The target is a YlxR family protein from Thermodesulfobacteriota, possibly just one domain of it. The modelled binding site spans strands, neighbouring loops and a little helix, and the binder is a nanobody (VHH).

Target sequence: MRNPARSSREKQMVRTCVGCGGKFTKSELIRYVWCDSGPVPDPAQRALGRGAYCCKQKKCSDRFLKKRKIWRRVFRLSSDL

Starting nanobody: QVQLQESGGGLVQAGGSLRLSCTVSGRDIDYATLGWFRQAAGKGREFVAAMYWINDRTYHTDSVKGRFTISKDSAKNTMYLQMNSLKPEDTAVYYCAHLEYIYPGRGRFEKINWGQGTQVTVSS

Every structure and outcome here comes from computer prediction, and none has been measured in an experiment. Residues are numbered sequentially along each chain, not by an antibody scheme. Substitutions are always in the nanobody, and each mutant is built on and compared with the current lead, the best design so far. The starting design has no reliably placed binding pose.

## Position 101

What happens on changing tyrosine 101 to alanine in CDR3? Predicted binding is stronger, and this mutant becomes the current lead. The nanobody now settles into a pose, with Ala101 just grazing target Ala47. Since alanine contributes so little contact, the gain plausibly comes from removing a bulky ring.

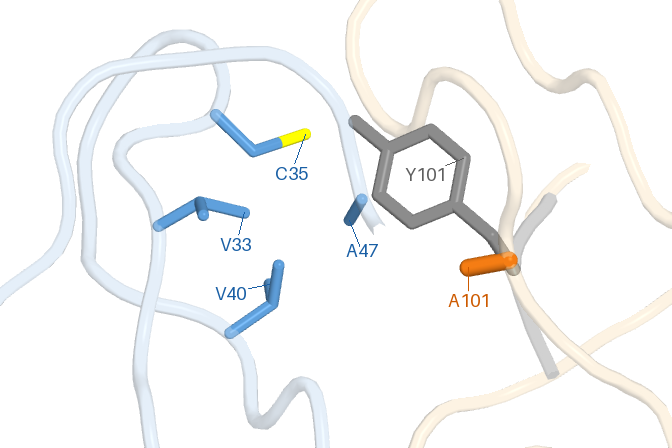
Tyrosine 101 to alanine near target Val33, Cys35, Val40 and Ala47, with the old side chain gray, the new one orange and target residues blue. Throughout, dashed lines are the polar contacts of just the one model drawn; the text counts only contacts that most of the models share.

## Phenylalanine at 31

How does tyrosine 31 to phenylalanine, in CDR1, fare? Predicted binding is much weaker. Tyr31 rests against target Ile30 and Lys56 and hydrogen-bonds to the Lys56 backbone, whereas the mutant has no dependable pose. Phenylalanine lacks only the hydroxyl, which suggests that this group helps anchor the loop.

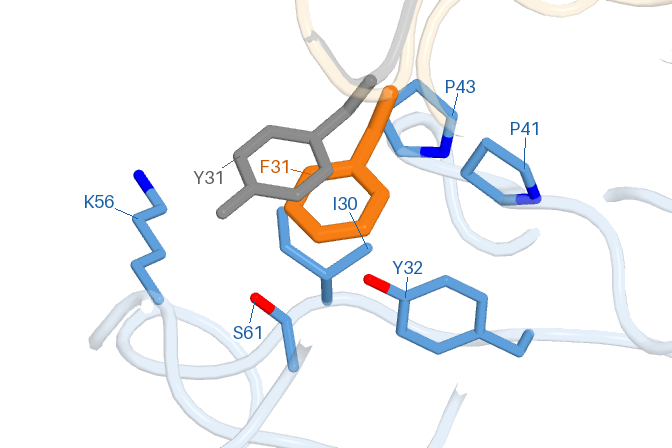
Tyrosine 31 to phenylalanine, overlaid on the earlier pose near target Ile30, Tyr32 and Lys56.

## Position 103

What does tyrosine 103 to aspartate do in CDR3? Predicted binding is about the same, so the substitution is not kept. Asp103 still lies against target Leu48, as the tyrosine does, although a charged group is a less natural partner for leucine. Next door, the binder's Pro104 loses contact with target Val33 and Ala47.

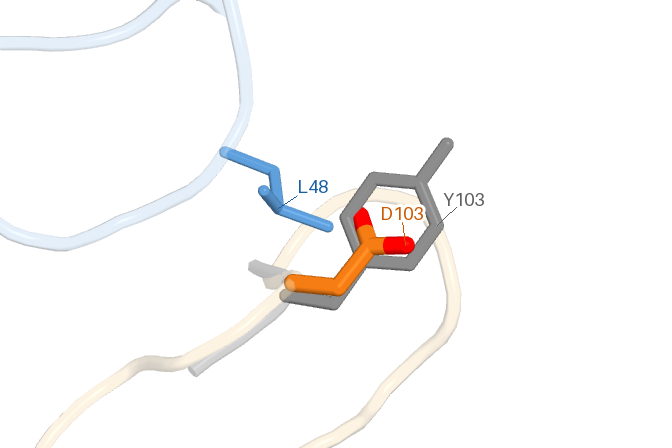
Tyrosine 103 to aspartate beside target Leu48.

## Positions 102, 103 and 105

What about isoleucine 102 to tyrosine, tyrosine 103 to isoleucine and glycine 105 to phenylalanine together? They leave predicted binding far weaker. In the current lead, Ile102 forms a backbone-to-backbone hydrogen bond with target Leu48, Tyr103 leans on that leucine, and Gly105 brushes target Cys35 and Asp36. The mutant cannot be placed reliably. Added bulk may disturb CDR3, but no single substitution can be blamed.

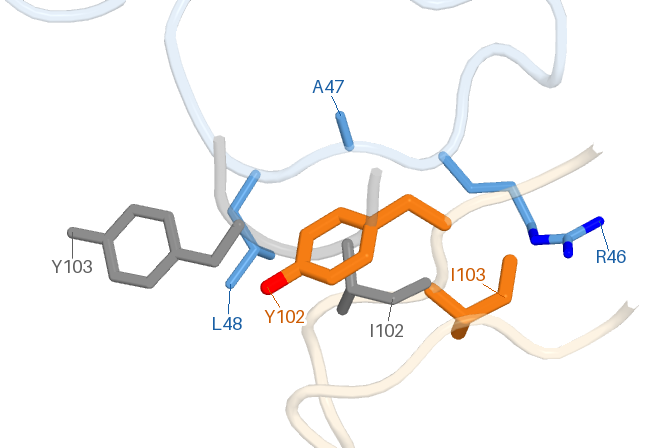
Isoleucine 102 to tyrosine and tyrosine 103 to isoleucine, overlaid on the earlier pose near target Arg46, Ala47 and Leu48.

## Position 102

What follows from isoleucine 102 to proline? The mutant is predicted to bind more weakly, and its pose becomes uncertain. Proline has no backbone NH and restricts the chain's shape, and either property could upset the backbone hydrogen bond that Ile102 makes with target Leu48.

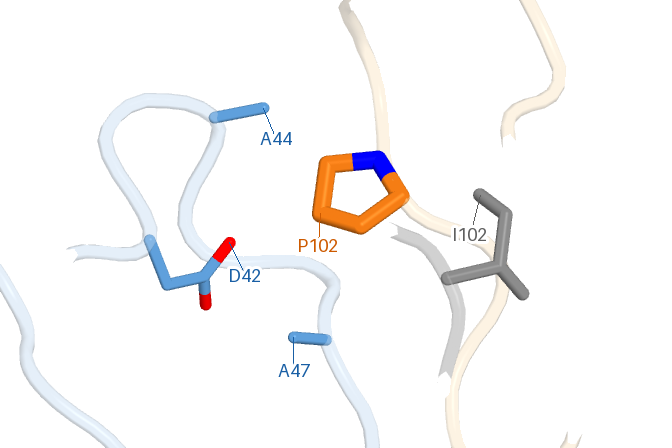
Isoleucine 102 to proline, overlaid on the earlier pose near target Asp42, Ala44 and Ala47.

## Valine at 31

What is the effect of tyrosine 31 to valine? Predicted binding is far weaker, with no settled pose. Valine is probably too short to cover target Ile30 and Lys56 as the ring does, and its side chain cannot hydrogen-bond to the Lys56 backbone.

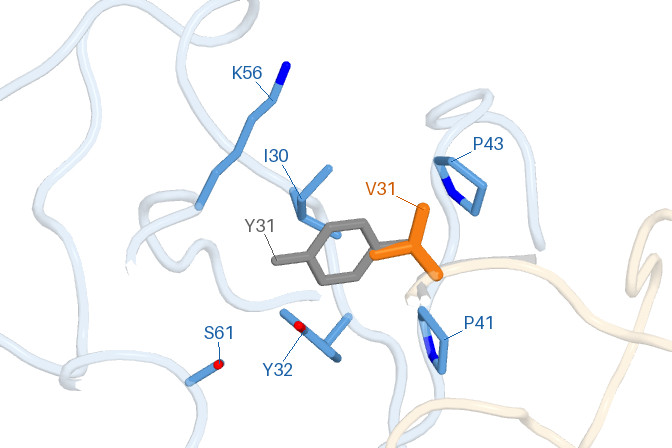
Tyrosine 31 to valine near target Ile30, Tyr32 and Lys56.

## Position 100

How does CDR3 respond to glutamate 100 to proline? Predicted binding weakens sharply. Glu100 sits against target Ala44 and forms a salt bridge with target Arg46, while the mutant finds no clear placement. Proline both removes the negative charge and constrains the loop, so either effect may be responsible.

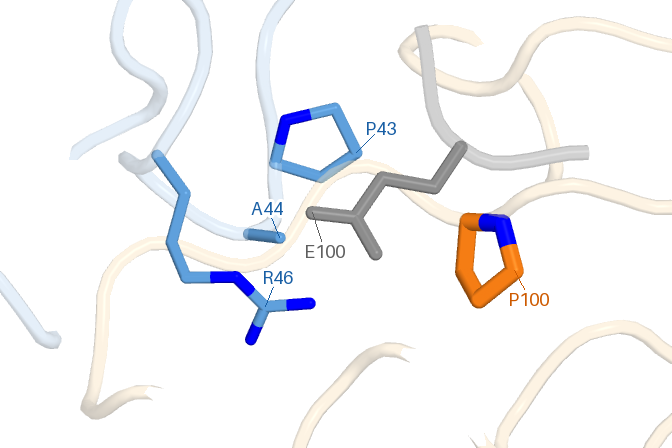
Glutamate 100 to proline, overlaid on the earlier pose near target Pro43, Ala44 and Arg46.

## Arginine at 31

And tyrosine 31 to arginine? This mutant has much weaker predicted binding and no trustworthy pose. Arginine can donate hydrogen bonds, but it replaces the ring that lies on target Ile30 with a flexible chain. Its positive charge may also sit poorly beside target Lys56.

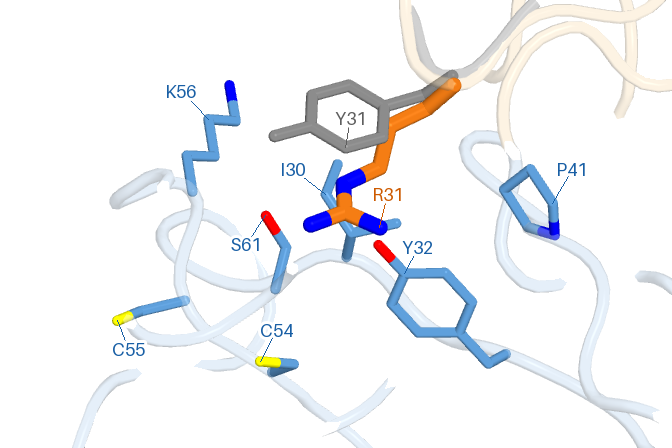
Tyrosine 31 to arginine, overlaid on the earlier pose near target Ile30, Lys56 and Ser61.

## Leucine at 31

Where does tyrosine 31 to leucine lead? Predicted binding is weaker, and the pose is again unresolved. Leucine offers a hydrophobic surface for target Ile30 but no hydroxyl for the target Lys56 backbone. Taken together, the substitutions here suggest that tyrosine's combination of ring and hydroxyl is what suits this spot.

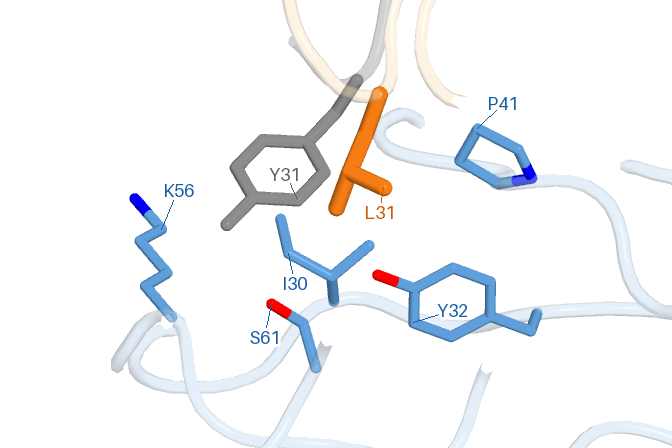
Tyrosine 31 to leucine, overlaid on the earlier pose near target Ile30, Tyr32 and Lys56.

## Position 52

What comes of tyrosine 52 to proline in CDR2? Predicted binding is essentially unchanged, and the current lead stays. Pro52 touches target Val40 and Pro41 just as tyrosine does, so a large ring seems unnecessary.

Shifts elsewhere may cancel out. The binder's Arg57 gains a hydrogen bond to the target Ser37 backbone but approaches the like-charged target Arg68, and its Tyr59 settles onto target Cys35. Meanwhile, binder Asp28 loses a salt bridge with target Lys56, and binder Ile54 and Pro104 leave target Pro41 and Ala47, respectively.

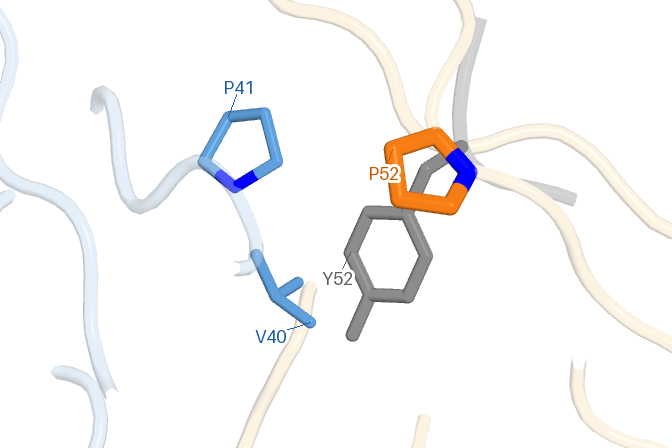
Tyrosine 52 to proline beside target Val40 and Pro41.

## Positions 52, 57 and 111

What results from tyrosine 52 to threonine, arginine 57 to lysine and lysine 111 to glutamate? Together they strengthen predicted binding, and all three pass into the current lead.

In CDR2, Thr52 keeps the contact with target Pro41 but not Val40. Lys57 retains a hydrogen bond to target Ser37, and trades arginine's packing and backbone hydrogen bond at target Cys35 for packing against target Gly38 and Val40. Position 111, in CDR3, has no lasting target contact before or after. Binder Ile54 and Pro104 again leave target Pro41 and Ala47. Slimmer side chains may let CDR2 fit better, but the gain cannot be assigned to one substitution.

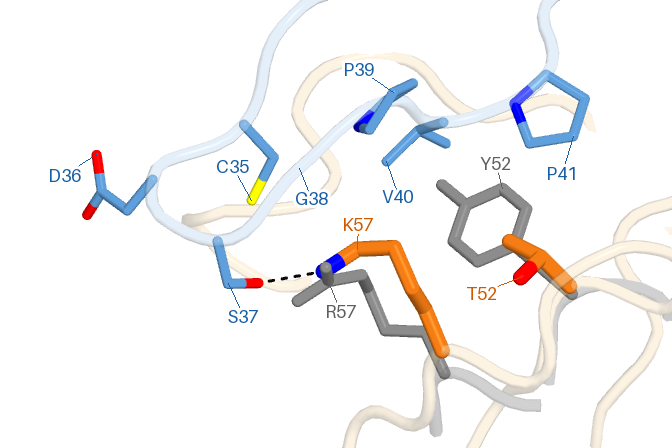
Arginine 57 to lysine and tyrosine 52 to threonine along target residues Cys35 to Pro41.

## Position 101 revisited

What does alanine 101 to tyrosine do in this background? Restoring the original residue weakens predicted binding. Ala101 only skims target Val40, Pro41 and Ala47, whereas Tyr101 presses on Val40. At the same time, binder Pro104 loses Val40 and binder Lys57 loses target Gly38. The ring appears to make its contact at its neighbours' expense, supporting a small residue here.

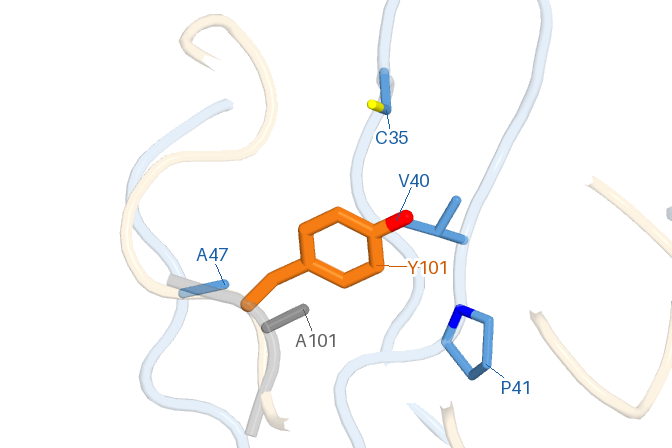
Alanine 101 to tyrosine near target Cys35, Val40, Pro41 and Ala47.

## Position 103 revisited

How does tyrosine 103 to aspartate behave now? This time predicted binding is far weaker, and no reliable pose remains. Tyr103 lies against target Leu48 in both backgrounds, so its contacts do not explain the different results. A substitution tolerated in one design can be costly in a close relative.

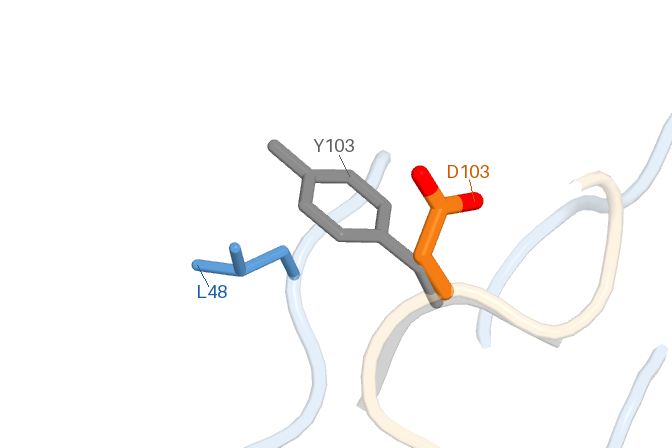
Tyrosine 103 to aspartate, overlaid on the earlier pose beside target Leu48.

## Positions 31, 99 and 105

What about combining tyrosine 31 to phenylalanine, leucine 99 to threonine and glycine 105 to arginine? Predicted binding is much weaker, and the placement is uncertain. In the current lead, Tyr31 holds target Ile30 and Lys56, Leu99 in CDR3 makes no persistent target contact, and Gly105 grazes target Cys35. Losing the hydroxyl was costly on its own earlier, though arginine could also crowd the space at 105.

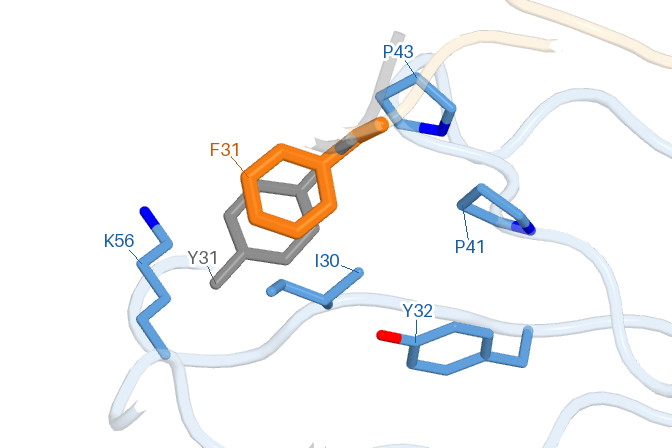
Tyrosine 31 to phenylalanine near target Ile30, Tyr32 and Lys56.

## Positions 31, 99 and 102

And if tyrosine 31 to phenylalanine and leucine 99 to threonine come with isoleucine 102 to methionine? The result is weaker predicted binding, though a pose survives. Phe31 still rests on target Ile30 and Lys56, without the hydrogen bond, so the hydroxyl is not always needed for docking. Neither Thr99 nor Met102 holds a stable target contact, and the backbone bond to target Leu48 is gone.

CDR3 also rearranges. Binder Glu100 meets target Pro43 and cedes the salt bridge with target Arg46 to binder Glu111, while binder Tyr103 moves from target Leu48 to Ala47. The new contacts seem not to repay the losses, and the substitutions' individual shares are unknown.

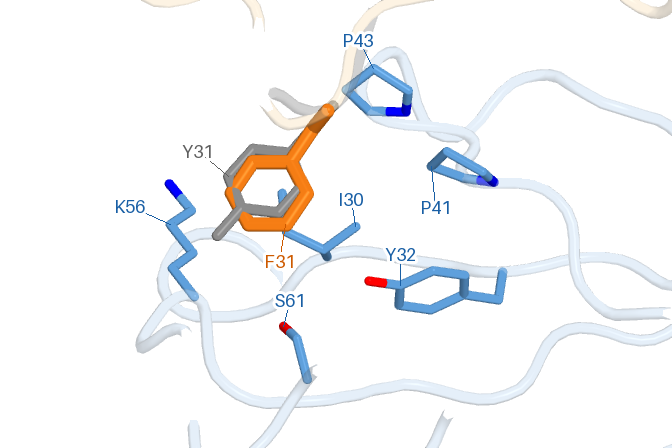
Tyrosine 31 to phenylalanine beside target Ile30, Lys56 and Ser61.

## Position 59

What does tyrosine 59 to phenylalanine bring in CDR2? Stronger predicted binding makes this mutant the current lead. Tyr59 scarcely reaches target Cys35 and Val40, but Phe59 sits firmly against both. Without a polar hydroxyl to accommodate, the ring can presumably settle closer to this hydrophobic patch.

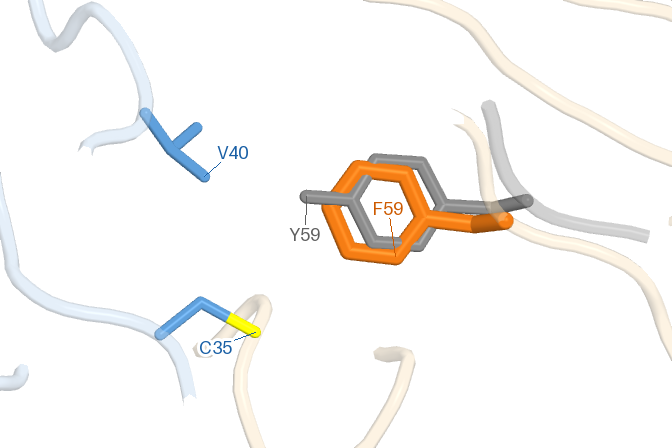
Tyrosine 59 to phenylalanine beside target Cys35 and Val40.

## What the predictions favor

That mutant is the best design overall, carrying Thr52, Lys57, Phe59, Ala101 and Glu111. Its predicted binding is far stronger than the starting design's, though the modelled interface is only moderately confident.

Final nanobody: QVQLQESGGGLVQAGGSLRLSCTVSGRDIDYATLGWFRQAAGKGREFVAAMTWINDKTFHTDSVKGRFTISKDSAKNTMYLQMNSLKPEDTAVYYCAHLEAIYPGRGRFEEINWGQGTQVTVSS

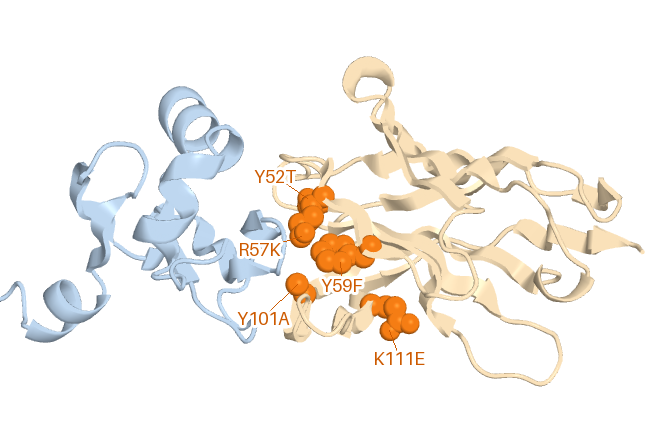
The whole final complex, with the target pale blue, the binder pale orange and side chains that differ from the start as orange spheres.

In CDR1, the predictions favor tyrosine at 31 against target Ile30 and Lys56. Every replacement tried fares worse, although the hydrogen bond is not evident in the final model.

In CDR2, they favor a nonpolar ring at 59 over target Cys35 and Val40. A compact Thr52 suffices against target Val40 and Pro41, while Lys57 lies along target Cys35, Gly38 and Val40 and hydrogen-bonds to Ser37. Binder Ile54 and Asn55, never varied, contact target Leu65, and Asn55 also bonds to the target Pro39 backbone.

In CDR3, they favor glutamate at 100 opposite target Arg46, a small residue at 101, and Ile102 and Tyr103 providing a backbone bond and packing at target Leu48. Binder Pro104 covers target Val33 and Val40. The changes to avoid are bulk at 101, proline at 100 or 102, aspartate at 103 and, more tentatively, large side chains at 105, which appear only in combinations.